Scientist: How does a nanobody grip a site where charged side chains sit among small hydrophobic ones along an exposed strand? The target is a lipoyl-binding domain-containing protein from Pseudomonadota.

Target sequence: MKAVLKLPKLSMNMEEGTLTEWHKAEGDSFKEGEILYAVETEKVVSEVEAPCDGTLLSIIAGEGSELEVGAPVCRIEQG

Starting nanobody: QVQLVESGGGLVQAGGSLRLSCAASGFISDNAIYGWYRQAPGKQRELVAAIDPEGTAEYGDSVKGRFTISRGNAKNTVYLQMNSLSVEDTAVYYCARDYDGIVVNYYDEAYWYWGQGTQVTVSS

Predicted starting complex, target first:
Amino acid sequence: MKAVLKLPKLSMNMEEGTLTEWHKAEGDSFKEGEILYAVETEKVVSEVEAPCDGTLLSIIAGEGSELEVGAPVCRIEQG
Amino acid sequence: QVQLVESGGGLVQAGGSLRLSCAASGFISDNAIYGWYRQAPGKQRELVAAIDPEGTAEYGDSVKGRFTISRGNAKNTVYLQMNSLSVEDTAVYYCARDYDGIVVNYYDEAYWYWGQGTQVTVSS
Repeated sequence: MKAVLKLPKLSMNMEEGTLTEWHKAEGDSFKEGEILYAVETEKVVSEVEAPCDGTLLSIIAGEGSELEVGAPVCRIEQG
Repeated sequence: QVQLVESGGGLVQAGGSLRLSCAASGFISDNAIYGWYRQAPGKQRELVAAIDPEGTAEYGDSVKGRFTISRGNAKNTVYLQMNSLSVEDTAVYYCARDYDGIVVNYYDEAYWYWGQGTQVTVSS
């Protein structure tokens, strides 16, 4: 089932971050807990895990993107 | 709190066109995803169309090529242009906005806030 993943709040004071690296490519499958991408916030780099099993359909926010918490990051097939 | 108000429903003859409008108020986000759903008598509510902040749209299979979702100049307004209407398009049409979660599933109504609905009736 098609879904959109949004940038989660990775720390209590986080409002935005920069997507620094994708660990998956369009077409890749993933399991819940696998690293999807990395985000830099306030000089800290955090790895964002898949919240569910799925397949990466398309990237909305590419490497170098500046994002607010809640911004759409990618489209997936959930399941 | 999010409030959604639909307008533009009514009676239209088969083959005709109708444009629905939805105005969102309350918490307004540049990152909101909006959708249109419909419920015909005796059927479950189904996805008609959804649009993300980048303007990428998803359509239900039965409306592809006939309906177009768009965002207005203000980020709190969405439209549904319905062309080539048939009797099977008769339904209550609901505006929807995502629930501000990290996962937003377009095909599961649990992920959305809902308007009150507007009736569209297509006569032959």

Colleague: It has to satisfy backbone, charges and nonpolar surface together. Initially, CDR3 pairs with the backbone of target Lys2, Val4 and Lys6, CDR1 covers the loop around target Pro72, and CDR2 meets target Arg75 and Lys2. Numbering is sequential along each chain, not an antibody scheme. All structures and outcomes here come from computed predictions, not measurements.

Scientist: Does the E58D, D98N, Y106S mutant outperform our first reference, the starting design?

Colleague: No, it is predicted to underperform badly. In the reference, Glu58 and Asp98 form salt bridges with target Lys2 and Lys6, respectively, while Tyr106 pairs with the Lys2 backbone and rests on target Val4. The mutant has no reliable docked structure, and no single mutation can be blamed.

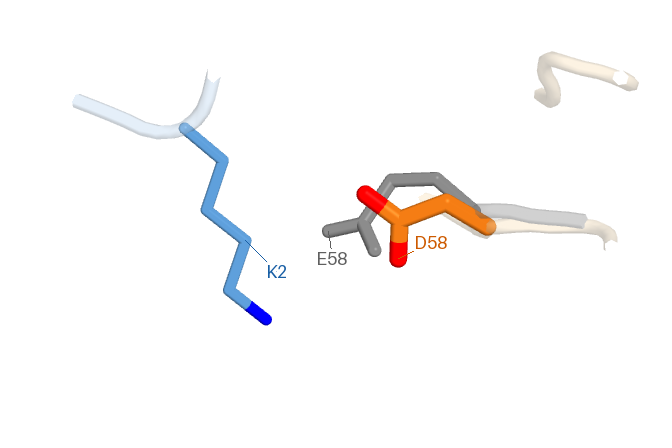
E58D near target Lys2, overlaid on the earlier pose, with the old side chain gray, the new one orange and the target blue. Dashes in these pictures mark polar contacts in a single prediction; the text counts only contacts that most of the models share.

Scientist: What is the expected outcome of N31F?

Colleague: Likely comparable, so the reference stays. Phenylalanine keeps the backbone hydrogen bond to target Lys6 and the packing on Gly70, Ala71 and Pro72. It trades a hydrogen bond to target Glu68 for packing, while binder Ile33 loses touch with Lys6. Gains and losses may cancel.

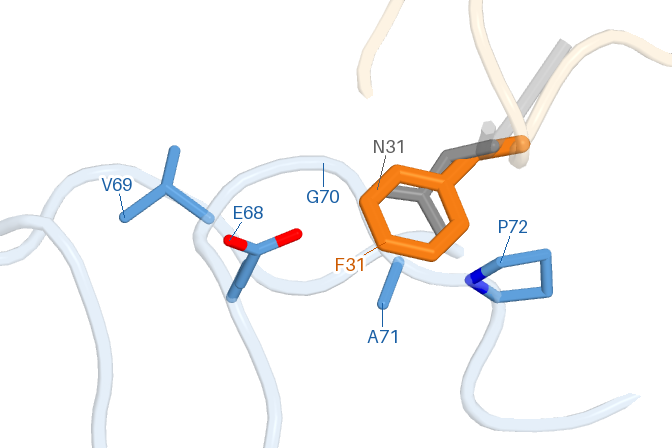
N31F beside target residues Glu68 through Pro72.

Scientist: Any binding benefit from Y106A?

Colleague: None, it is a large predicted liability. Alanine could in principle keep the backbone bond to target Lys2, yet no convincing complex emerges. That suggests the tyrosine side chain matters, perhaps by covering target Val4 or supporting CDR3.

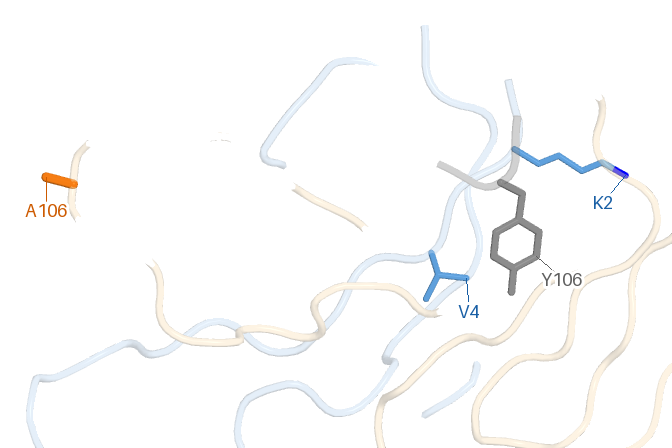
Y106A overlaid on the earlier pose, with target Lys2 and Val4.

Scientist: Does N31F with T56D gain or lose affinity?

Colleague: It gains predicted affinity and becomes the reference. Thr56's hydrogen bond to target Arg75 becomes a salt bridge from Asp56, with packing retained. Phe31 behaves as before, and binder Tyr106 now also leans on target Lys2. Since N31F alone is neutral, the added charge pairing probably supplies the gain, at least alongside Phe31.

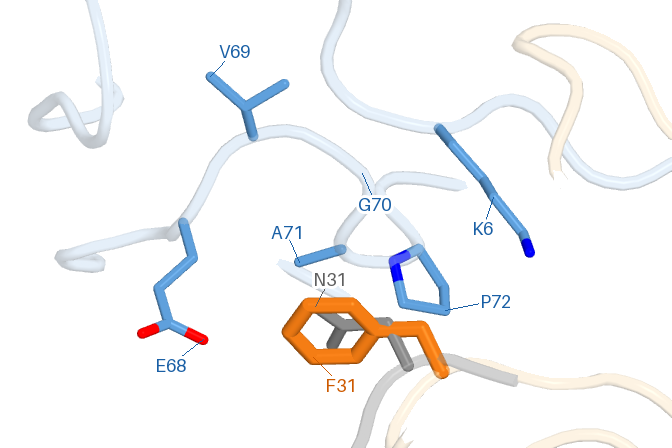
N31F with target Lys6 and Glu68 through Pro72.

Scientist: Does I102Y outperform that reference?

Colleague: Yes, it is predicted to, and it is carried forward. Both residues pair with the backbone of target Lys6 and touch Pro8, but tyrosine also reaches target Lys9 and Val69. That wider coverage plausibly helps in this background.

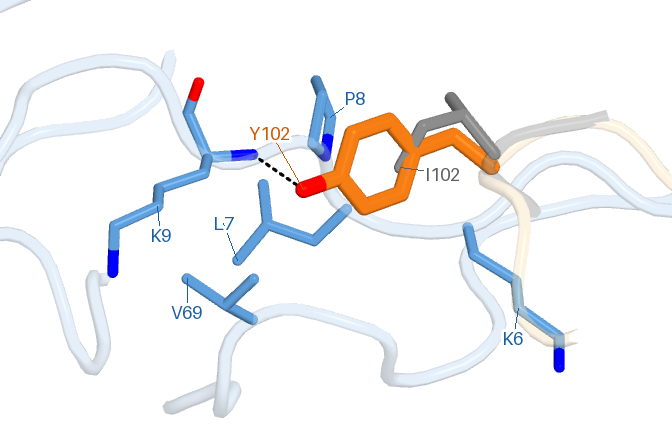
I102Y with target Lys6, Pro8, Lys9 and Val69.

Scientist: What should we expect from G101D with Y102R?

Colleague: Likely severely impaired binding. Reference Gly101 only grazes target Lys6, while Tyr102 spreads over the adjoining loop. The mutant cannot be placed reliably. Losing glycine's flexibility or bringing arginine near the target's lysines could hurt, but the two effects aren't separated.

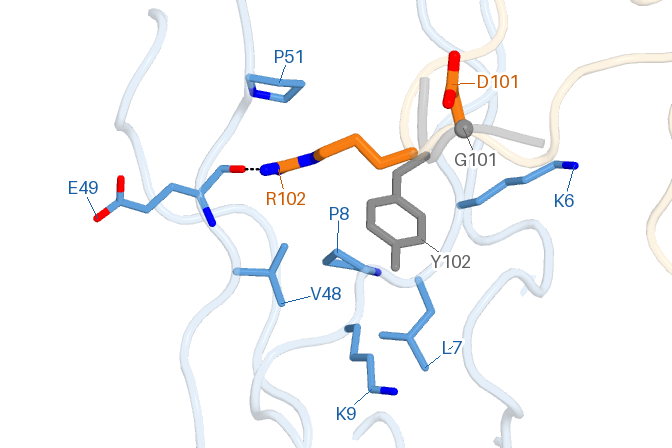
G101D and Y102R with target Lys6 through Lys9, Val48, Glu49 and Pro51.

Scientist: Is there any benefit from Y107R?

Colleague: None, it is a predicted liability. Tyrosine lies against target Met1, which arginine hardly reaches. Binder Asn105 picks up contact with Met1, but target Lys2 loses both a salt bridge it has with binder Asp56 in the reference and its packing with binder Tyr106. Tyr107 may help seat this end of the interface.

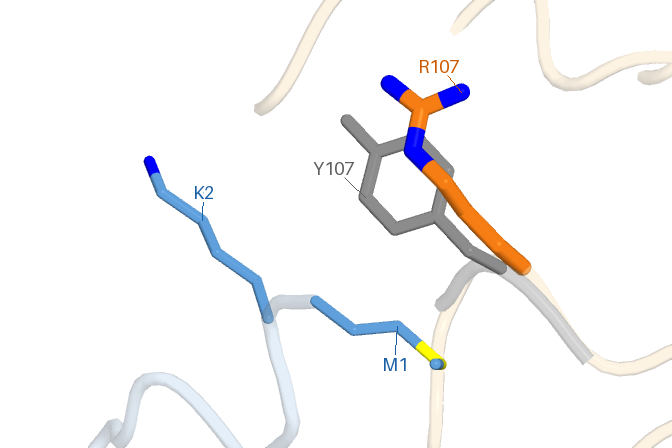
Y107R beside target Met1 and Lys2.

Scientist: Tell me whether F31L, G101T and Y107F together gain or lose affinity.

Colleague: They lose a great deal in the prediction. The reference has Phe31 on the target's Glu68 to Pro72 stretch, Gly101 near target Lys6 and Tyr107 on target Met1. Without a dependable mutant structure, I can't say which change matters.

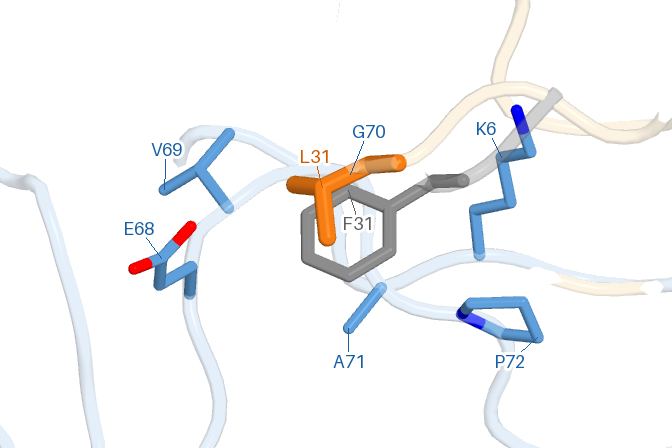
F31L with target Lys6 and Glu68 through Pro72.

Scientist: Does the F31Y, E58D, A110D mutant beat the reference?

Colleague: No, its modelled binding falls far short, with no settled arrangement on the target. It adds a hydroxyl to the ring packed near target Pro72, shortens the acid that bridges to target Lys2, and puts a charge at binder position 110, which has no steady target contact. Any of these could contribute.

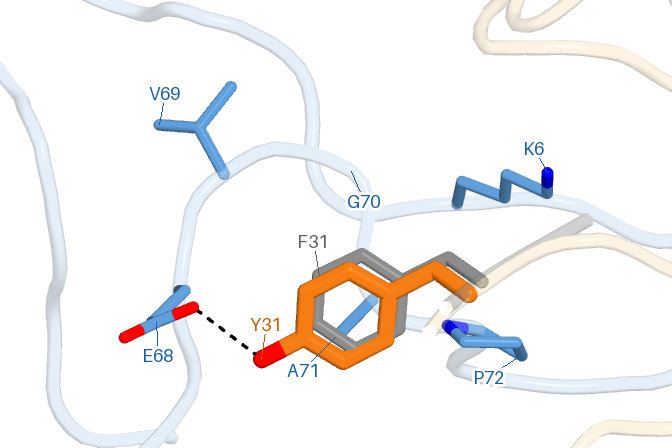
F31Y with target Lys6 and Glu68 through Pro72.

Scientist: What is the outlook for Y102L, N105T and Y107V?

Colleague: Likely much weaker binding. The mutations remove the rings lying on target Pro8 and Met1, along with the amide that hydrogen-bonds to target Gln78. No trustworthy complex is predicted, so their separate costs are unknown.

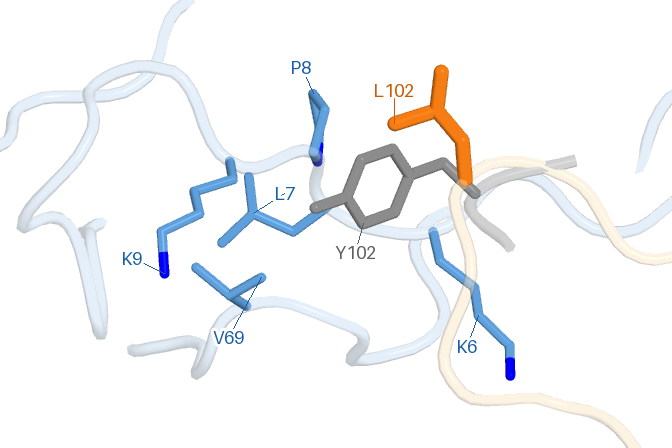
Y102L with target Lys6, Pro8, Lys9 and Val69.

Scientist: Any benefit from E58D with Y102D?

Colleague: None, the pair is predicted to weaken binding. Asp58 keeps the salt bridge and packing with target Lys2. Asp102 keeps the backbone bond to target Lys6 and contact with Pro8, but gives up Lys9 and Val69. That is the visible loss, though the shorter acid at binder position 58 may also cost something.

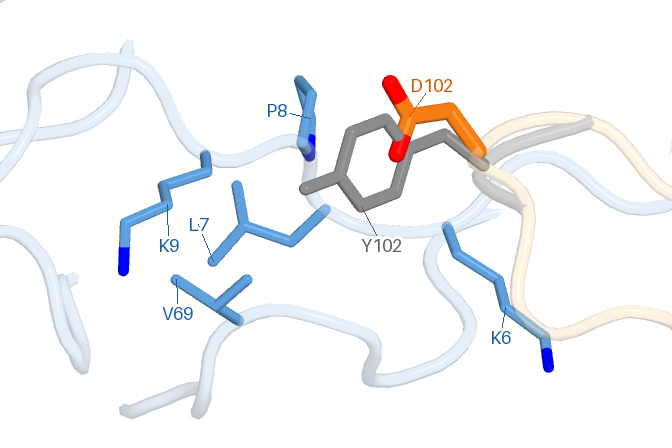
Y102D with target Lys6, Pro8, Lys9 and Val69.

Scientist: Does Y107F alone gain or lose affinity?

Colleague: It loses heavily in predicted affinity, and its placement becomes uncertain. Only a hydroxyl is removed, and Tyr107's packing on target Met1 doesn't explain such sensitivity. This mutation could be enough to account for the earlier result with F31L and G101T.

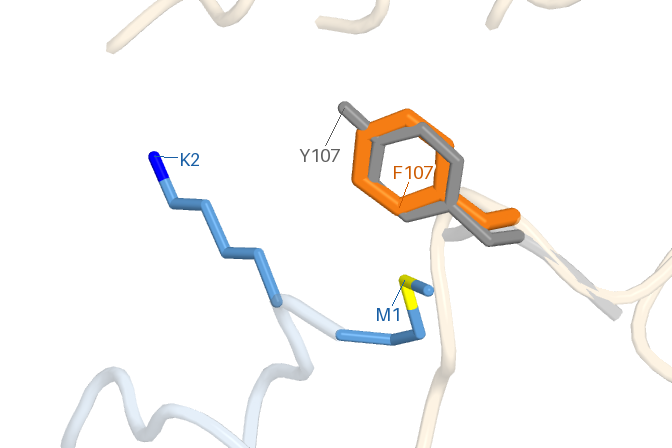
Y107F beside target Met1 and Lys2.

Scientist: Does combining F31V, V103Y and Y107F outperform the reference?

Colleague: No, it is predicted to do far worse, with no credible docking. Valine shrinks the side chain lying near target Pro72, and tyrosine enlarges the one against target Leu5 and Pro51. Since Y107F is so costly alone, we learn little about those two.

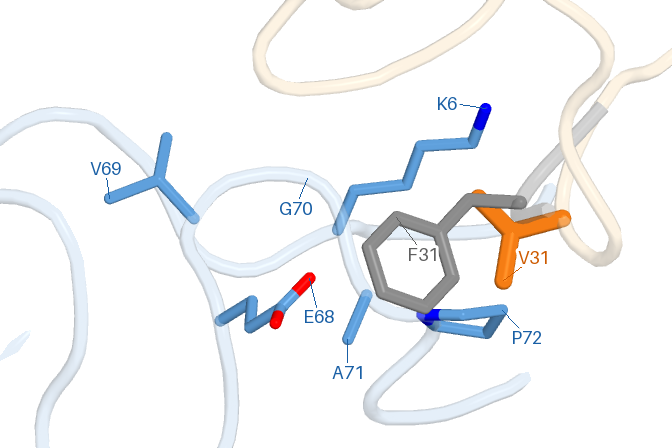
F31V with target Lys6 and Glu68 through Pro72.

Scientist: What is expected of V104L with N105L?

Colleague: Likely greatly impaired binding. Reference Val104 pairs with the backbone of target Val4, and Asn105 hydrogen-bonds to target Gln78. The mutant finds no clear binding mode. Leucine favors strands less than valine and lacks asparagine's polar group, so either change might be responsible.

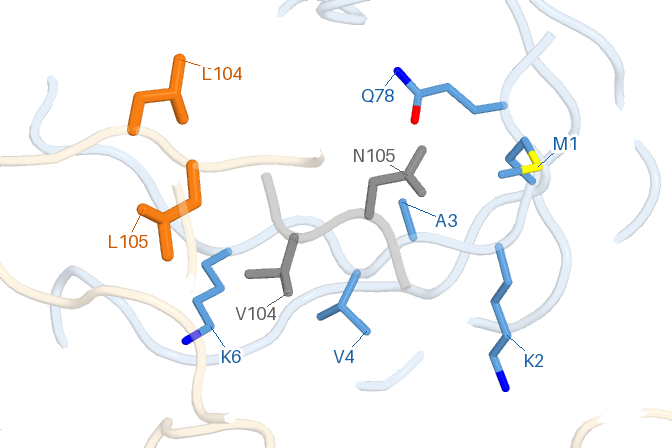
V104L and N105L overlaid on the earlier pose, with target Met1 through Val4, Lys6 and Gln78.

Scientist: Any benefit from A32N, Y99K and Y102D together?

Colleague: Yes, a predicted benefit, and this becomes the reference. Binder positions 32 and 99 make no steady target contact before or after. Asp102 again holds target Lys6 and Pro8 while losing Lys9 and Val69, so the contacts don't explain the gain. Loop shape or longer-range electrostatics might, but no one mutation earns the credit.

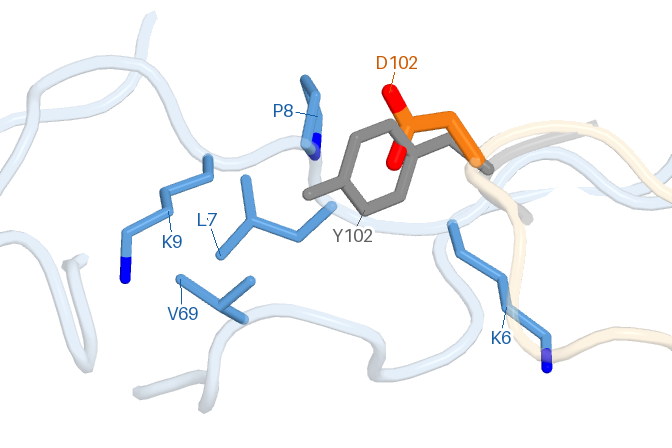
Y102D beside target Lys6 through Lys9 and Val69.

Scientist: Does D98E raise or lower affinity?

Colleague: It lowers predicted affinity sharply. Both acids form the salt bridge to target Lys6, so the contacts alone give no reason. Perhaps accommodating the extra methylene strains CDR3.

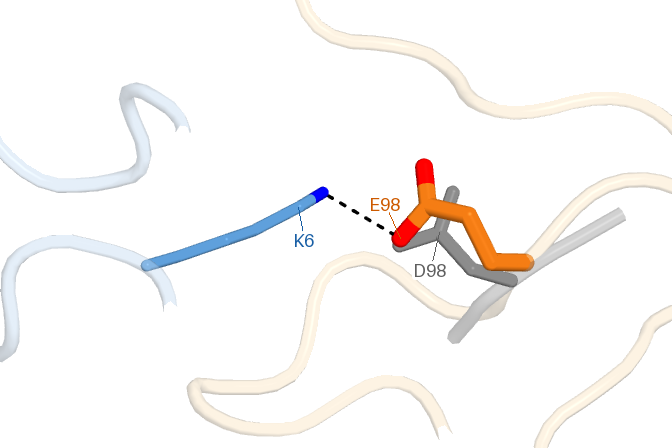
D98E beside target Lys6.

Scientist: Does E54I outperform the reference?

Colleague: No, it is expected to underperform. Either side chain rests on target Ile60, so the hydrophobic replacement adds no new partner. Glutamate may better suit the positive surroundings near target Arg75, though no lost salt bridge supports that.

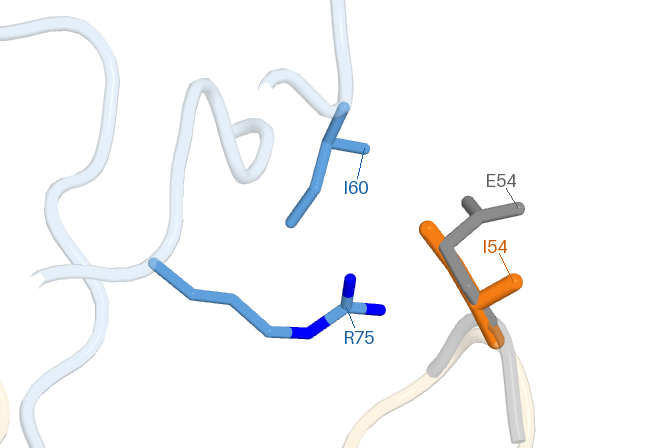
E54I with target Ile60 and Arg75.

Scientist: Which design comes out best overall?

Colleague: The one carrying N31F, A32N, T56D, Y99K and I102D relative to the start. Its predicted binding is far better than the starting nanobody's, and its interface is modelled with confidence.

Final sequence: QVQLVESGGGLVQAGGSLRLSCAASGFISDFNIYGWYRQAPGKQRELVAAIDPEGDAEYGDSVKGRFTISRGNAKNTVYLQMNSLSVEDTAVYYCARDKDGDVVNYYDEAYWYWGQGTQVTVSS

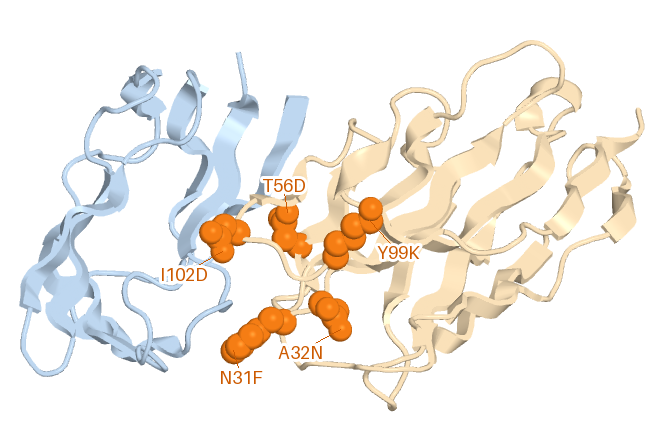
The final complex, with the target pale blue, the binder pale orange and side chains that differ from the start as orange spheres.

Scientist: So what does this target want from a binder?

Colleague: The predictions favor a CDR3 strand whose positions 102, 104 and 106 pair with the backbone of target Lys6, Val4 and Lys2, surrounded by acids. Binder Asp52 and Asp56 meet target Arg75, Asp56 and Glu58 meet target Lys2, and Asp98 meets target Lys6. They also favor tyrosine at binder positions 106 and 107, over the target's first residues.

Binder position 31 accepts asparagine or phenylalanine. At 102, tyrosine improves on isoleucine, while aspartate comes out ahead only in the company of Asn32 and Lys99. Binder Val103, Val104 and Asn105 are sensible to keep, though they change only in combined mutants.

The predictions argue against stripping the ring from Tyr106, putting arginine or phenylalanine at 107, lengthening Asp98, or replacing Glu54 with isoleucine. Even a single hydroxyl or methylene can carry a large predicted cost here.